Researcher: The target is the response regulatory domain of Salmonella typhimurium TtrR, the tetrathionate response regulatory protein: TIHLLDDDTAVTNACAFLLESLGYDVKCWTQGADFLAQASLYQAGVVLLDMRMPVLDGQGVHDALRQCGSTLAVVFLTGHGDVPMAVEQMKRGAVDFLQKPVSVKPLQAALERAL

The starting design is an 89-residue minibinder: SAEERRIVIKLLERAFDILAAVSEIKARGPKNVSEEEIQEVLNKIEELREDYRKYAKRFVDKGVLKNPQYMYNALDILRERLLEVRRAR

Modelled complex:
């Protein structure tokens, strides 16, 4: 399962469209707290995690996943100007990062590495 | 199939281009965008909706998509964002 966590519902719907077309099962989340409370954090899977979100941002979600020992692989989605933050998250155990708008080949490569 | 995947990629690229345009319009705010700019993006949304409609059933039938509504949802959200900006002008 691919978890897609982004507070922008237009982005989550567009990315879900892509992920299903590539053959993945996708679950969408708009709030980090909901994801952390409800998702299966100890199964194999991937989190496509937006860097910037209100209340609990991508860094906060990643920190929480690390703290609870989640087995989910983390791939960050970055906007313009977020590359330094993405590099920091790579140092903290993220598998990869992708710049928005998401492209098919980079996404597939990141998912292959993460799964 | 390769053909269906190619069509999906083109539709997705158009959707993300529209998302970027809507975000830019929202960031500038209602006083800094023209009616023509808003209408141009609204036209792109409707054009993409109609093009997607031609393929949505085929994508579901061929197993490319489970939820054909994702694209419609994204377009509806983007359209409403533009209408909000227009109303605030």
């Amino acid at each position: 399962t691919i978890h897609l966590l982004d507070d922008d519902t237009a982005v989550t719907n567009a990315c879900a469209f892509l992920l299903e077309s590539l053959g993945y099962d996708v679950k969408c989340w708009t709030q980090g707290a909901d994801f952390l409370a409800q998702a299966s954090l100890y199964q194999a899977g991937v989190v496509l995690l937006d860097m910037r979100m209100p209340v609990l941002d991508g860094q906060g979600v990643h920190d929480a996943l690390r703290q609870c020992g989640s087995t989910l692989a983390v791939v960050f989605l970055t906007g313009h100007g977020d590359v330094p933050m993405a590099v920091e998250q790579m140092k903290r155990g993220a598998v990869d990062f992708l710049q928005k708008p998401v492209s098919v080949k980079p996404l597939q490569a990141a998912l292959e590495r993460a799964l | 199939s390769a053909e269906e995947r190619r069509i999906v990629i083109k539709l997705l690229e158009r959707a993300f281009d529209i998302l970027a345009a809507v975000s830019e319009i929202k960031a500038r705010g209602p006083k800094n965008v023209s009616e023509e700019e808003i209408q141009e993006v609204l036209n792109k949304i409707e054009e993409l909706r109609e093009d997607y409609r031609k393929y949505a059933k085929r994508f579901v039938d061929k197993g490319v998509l489970k939820n054909p509504q994702y694209m419609y949802n994204a377009l509806d959200i983007l359209r409403e964002r533009l209408l909000e900006v227009r109303r605030a002008r």

Where do they meet?

Modeller: Mainly along the target helix from T9 to L22, with nearby D8, D25 and the stretch around P101. The binder covers this site chiefly with helices 1 and 3 and the loop before helix 3. All structures and outcomes here come from computation, not measurement.

Researcher: How would the replacement R81->I, in binder helix 3, change the interaction?

Modeller: It is predicted to weaken it greatly. R81 forms a salt bridge with target D8, which isoleucine cannot make. That loss is a plausible cause, though the variant cannot be placed reliably.

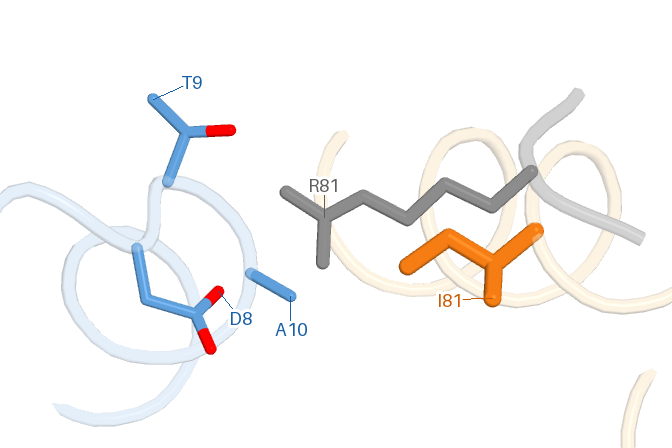
R81->I near target D8, T9 and A10, with the old side chain gray, the new one orange and target residues blue. Each close-up shows one of several predicted models, with close polar atoms joined by dashes; some don't hold up in repeat predictions, and the text doesn't count them.

Researcher: With V8->I in helix 1, would the binder hold on more firmly?

Modeller: No, about as firmly as before, by prediction. Both side chains rest against target F17 and S21, so the extra carbon seems to add little. V8 stays.

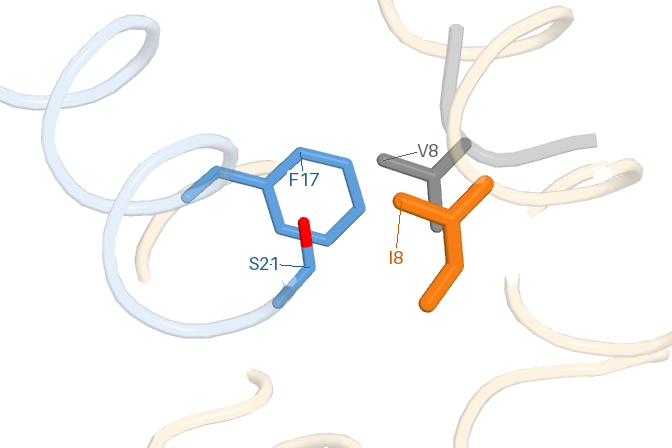
V8->I beside target F17 and S21.

Researcher: Rank A74->N plus R81->L, in helix 3, against the running best.

Modeller: The running best is predicted to bind far more strongly. A74 only grazes target A10, N13 and A14, and the variant's placement is uncertain. Asparagine may crowd that spot, while leucine cannot bridge to target D8.

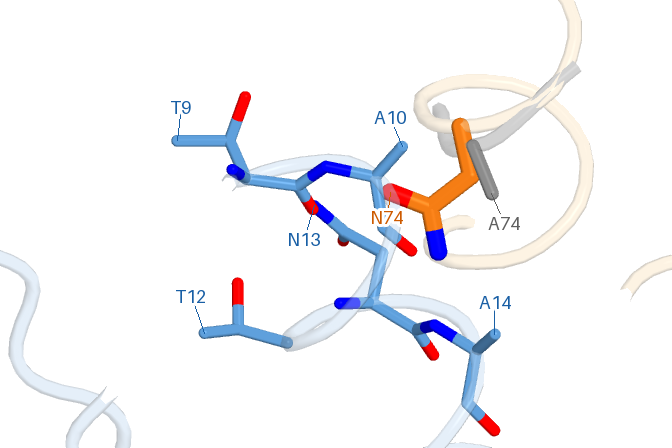
A74->N laid onto the earlier design's pose, near target A10, N13 and A14.

Researcher: What would N73->V with A74->E do?

Modeller: Weaken the modelled binding, leaving no dependable pose. Valine cannot keep the hydrogen bond from helix 3's N73 to target N13, and glutamate may put charge in cramped surroundings. Either could be responsible.

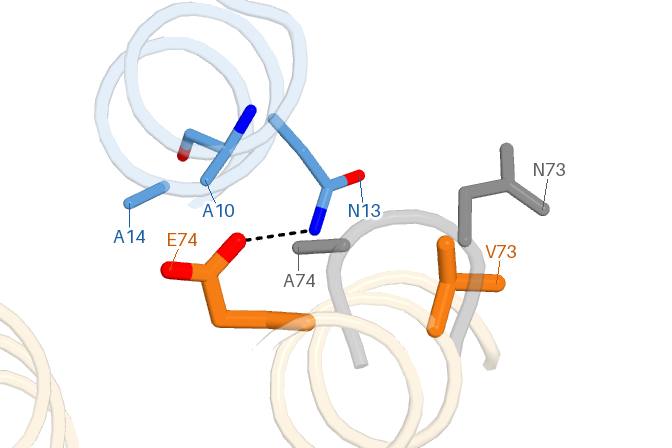
N73->V and A74->E near target A10, N13 and A14.

Researcher: Would Y70->R, in helix 3, give a firmer hold?

Modeller: No, the expected hold is about the same. Arginine keeps tyrosine's contacts with target A16, F17 and E20, leaves N13, and adds a salt bridge to E20. The binder loop loses backbone hydrogen bonds to that glutamate, perhaps cancelling the gain. Y70 stays.

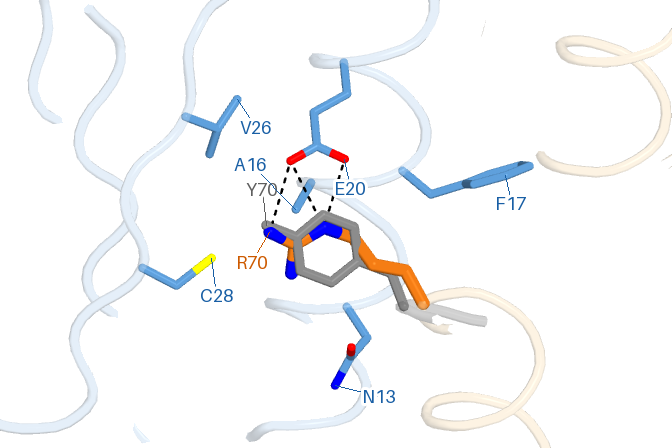
Y70->R among target N13, A16, F17 and E20.

Researcher: Which binds more strongly, the running best or a variant with V64->D in the loop and I77->Y in helix 3?

Modeller: The running best, by a large predicted margin. V64 lies against target S21, and I77 against target T9 and A10. A charge or a bulky ring may fit poorly there, but the variant has no trustworthy pose to show it.

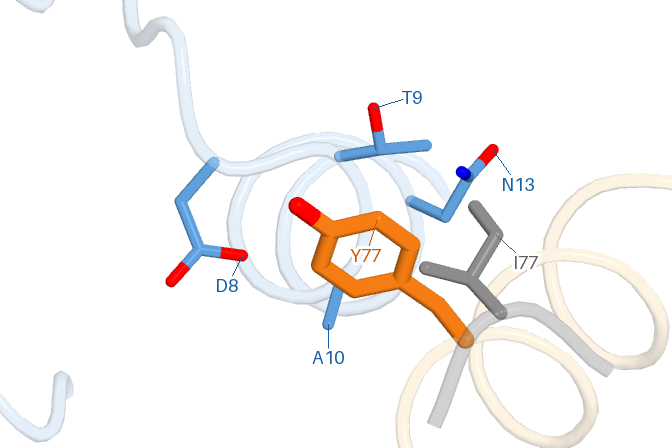
I77->Y near target D8, T9, A10 and N13.

Researcher: How would A15->L, in helix 1, affect binding?

Modeller: It is predicted to strengthen it greatly. Alanine makes no steady contact, whereas leucine reaches target A14, probably filling a hydrophobic gap over that small residue. Binder L12 loses target A14 and binder L19 loses target A10, yet this variant becomes the running best.

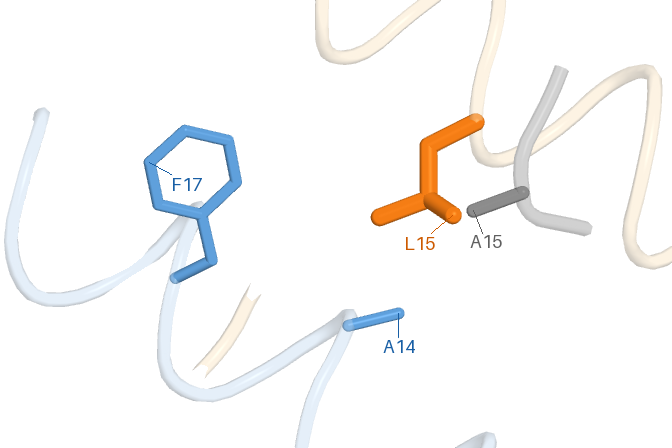
A15->L beside target A14 and F17.

Researcher: Would adding N73->S and R81->K tighten the hold?

Modeller: No, the predicted hold is looser. Lysine keeps the salt bridge with target D8, but serine hardly reaches target N13 and loses the hydrogen bond. Reach may matter as well as polarity, though the two replacements are not separated.

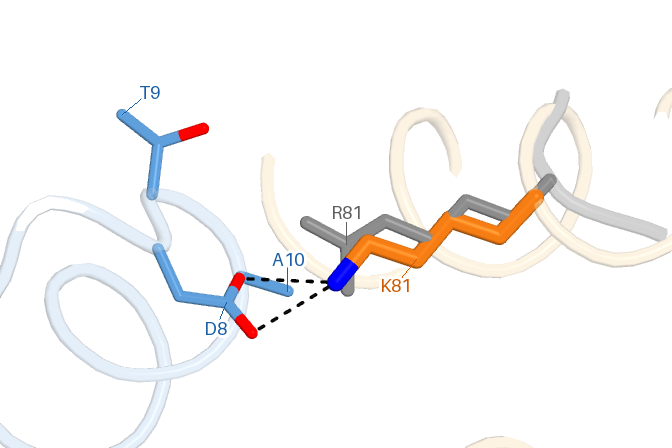
R81->K near target D8, T9 and A10.

Researcher: How does L19->Y in helix 1, with A74->S, rank against the running best?

Modeller: Far lower in predicted binding. L19 touches target V11; tyrosine adds target A10 and a hydrogen bond to target D8, while serine bonds to the backbone of that A10. These gains don't explain the result, though burying polar groups can cost more than their bonds repay.

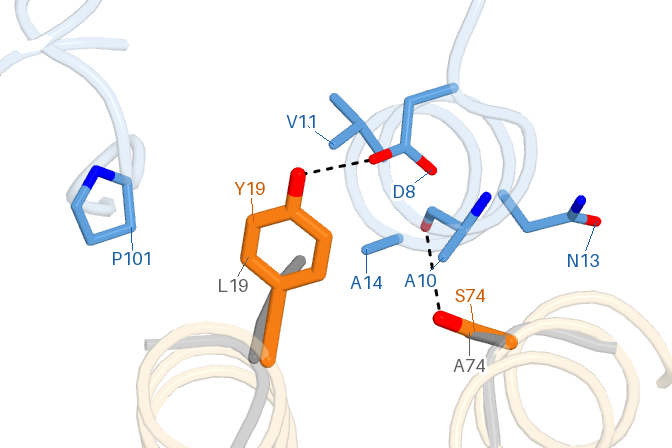
L19->Y and A74->S around target D8, A10, V11 and A14.

Researcher: How would L12->A with L19->M, both in helix 1, change the interaction?

Modeller: It would strengthen it greatly, the predictions say, making this the running best. Alanine still meets target F17 and L18, and methionine extends from target V11 to A10 and A14. Binder F16 gains target S103 and L107, and binder I9 gains target L22. Together the replacements may let the helix settle more snugly.

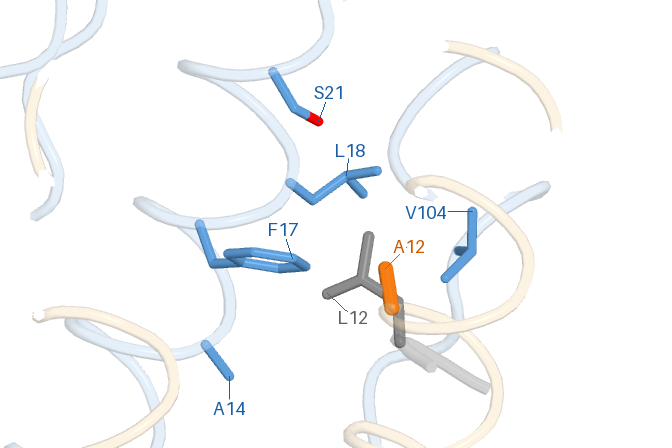
L12->A near target A14, F17, L18 and V104.

Researcher: With A20->L in helix 1 and L65->Y in the loop, would the binder grip more firmly?

Modeller: No, less firmly, as modelled. Leucine touches target P101, just as alanine does. Tyrosine keeps target F17 but trades S21 for E20, and binder V64 also leaves target S21, suggesting a less well seated loop.

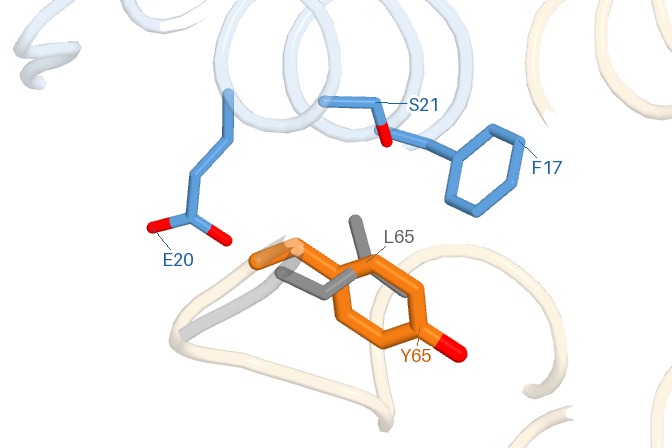
L65->Y beside target F17, E20 and S21.

Researcher: Rank I9->H in helix 1, plus R81->W, against the running best.

Modeller: The running best has the stronger predicted binding. Histidine preserves the contact with target L22, but tryptophan gives up the bridge to target D8 and finds no steady partner. That fits a need for positive charge, although histidine may contribute.

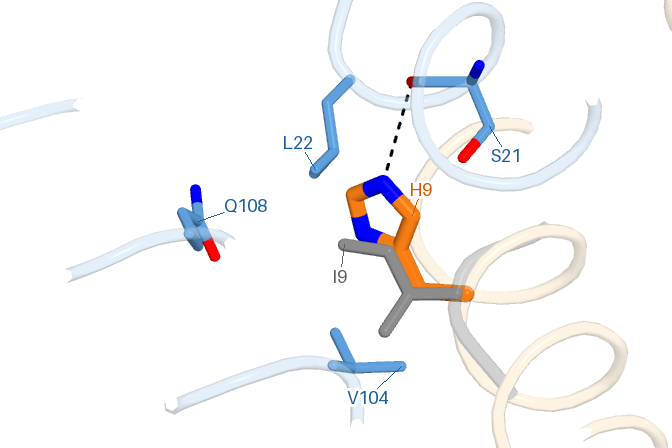
I9->H near target S21, L22 and V104.

Researcher: What would M71->L, in helix 3, do to binding?

Modeller: Likely nothing, according to the prediction. Both hydrophobic side chains lean on target F17, and either seems adequate. M71 stays.

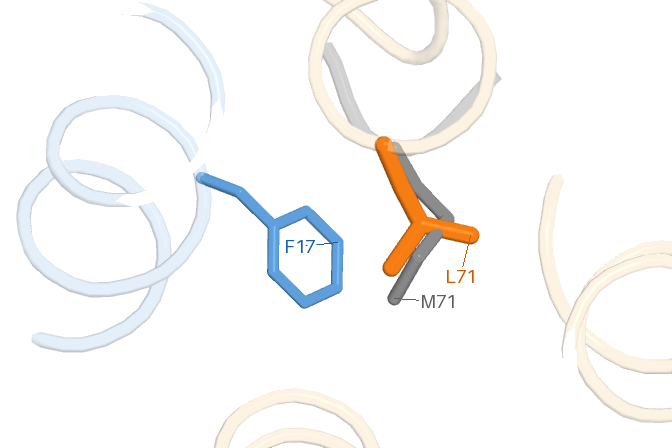
M71->L beside target F17.

Researcher: Would E13->Y with M19->I, both in helix 1, hold the target more firmly?

Modeller: No, a weaker hold is expected. Tyrosine keeps glutamate's contact with target V104, but isoleucine loses target V11 and only brushes A10 and A14. Binder F16 also loses target S103, V104 and L107.

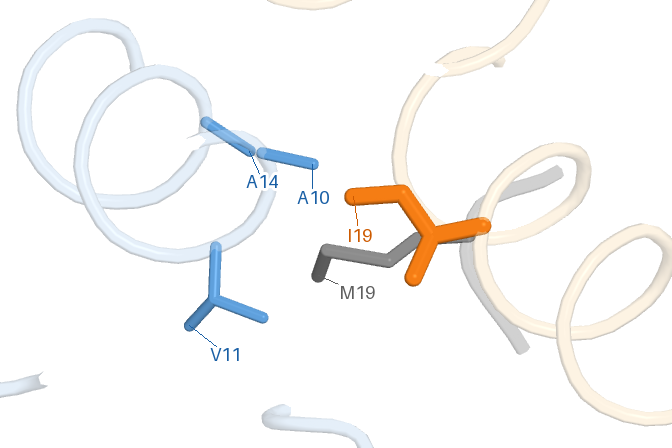
M19->I near target A10, V11 and A14.

Researcher: And how does M19->I alone rank against the running best?

Modeller: It is predicted to bind less strongly. Here isoleucine keeps target V11 but loses A10 and A14, and binder F16 loses target S103 and L107. Methionine's long, unbranched chain apparently spans this patch better.

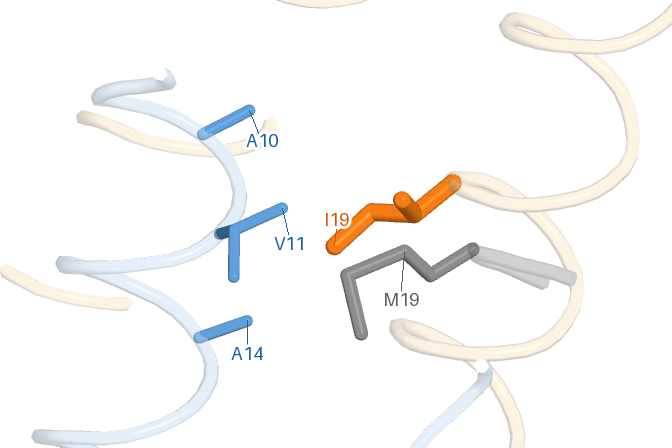
M19->I alone, with target A10, V11 and A14.

Researcher: How would L15->F, with K66->H in the loop, alter the interaction?

Modeller: Computed binding weakens greatly. Phenylalanine still touches target A14 but may be too bulky. Histidine keeps the backbone hydrogen bond to target E20, yet loses lysine's packing there and its salt bridge with target D25. Either replacement could account for the drop.

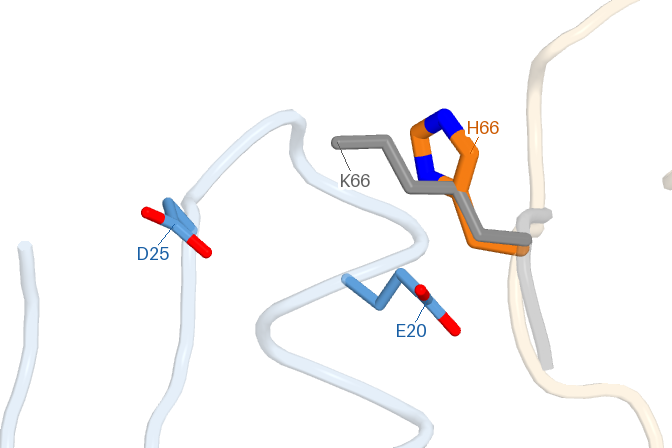
K66->H near target E20 and D25.

Researcher: Would E13->Q with A20->L make the hold firmer?

Modeller: No, it is predicted to be less firm. Glutamine loses steady contact with target V104, leucine stays on target P101, and binder F16 loses target S103, V104 and L107. Both variants carrying L20 fare worse, hinting at limited room, but neither isolates it.

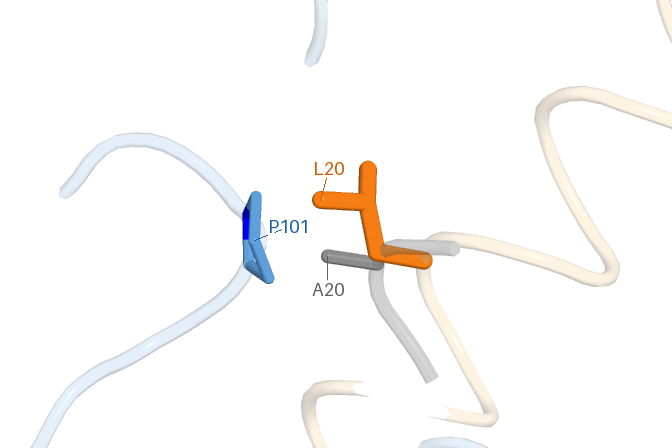
A20->L beside target P101.

Researcher: Which binds more strongly, the running best or M19->V paired with Y52->M in helix 2?

Modeller: The running best, in the predictions. M52 keeps tyrosine's contact with target F17, but valine loses target A10 and V11 and scarcely reaches A14. That again suggests binder position 19 needs length, though Y52->M may share the cost.

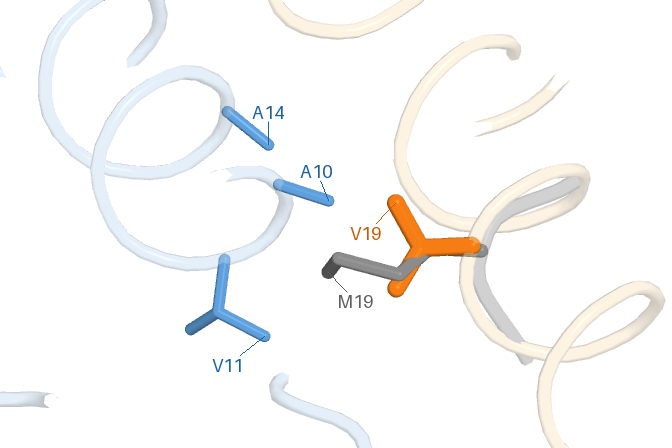
M19->V near target A10, V11 and A14.

Researcher: Which design is best overall?

Modeller: The one carrying L12->A, A15->L and L19->M, with a confidently modelled interface and far stronger predicted binding than the start: SAEERRIVIKLAERLFDIMAAVSEIKARGPKNVSEEEIQEVLNKIEELREDYRKYAKRFVDKGVLKNPQYMYNALDILRERLLEVRRAR

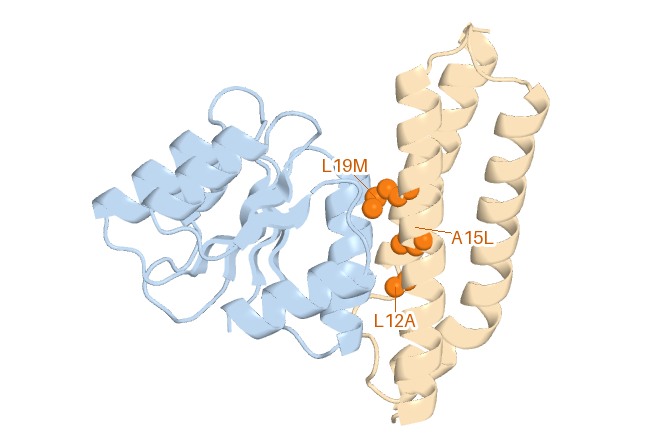
The whole final complex, with the target pale blue, the binder pale orange and side chains that differ from the start as orange spheres.

Researcher: What does this target want from a binder?

Modeller: The predictions favor a closely fitted hydrophobic face on helix 1. Leucine at 15 covers target A14, the clearest single gain. Methionine at 19, favored together with alanine at 12, spans target A10, V11 and A14, while binder F16 reaches from that helix to target V102 through V104 and L107. Around target F17, conservative replacements at binder positions 8 and 71 make little difference.

At the edges, they favor keeping the polar pairs: binder R81 with target D8, binder N73 with target N13, and binder K66 with target E20 and D25. Of these, only R81 is replaced on its own.

They argue against hydrophobic residues at binder position 81 and beta-branched ones at 19. Less certainly, since the evidence comes from paired replacements, they also disfavor aromatic rings at 15 or 19, more bulk at 20, and polar side chains at 74.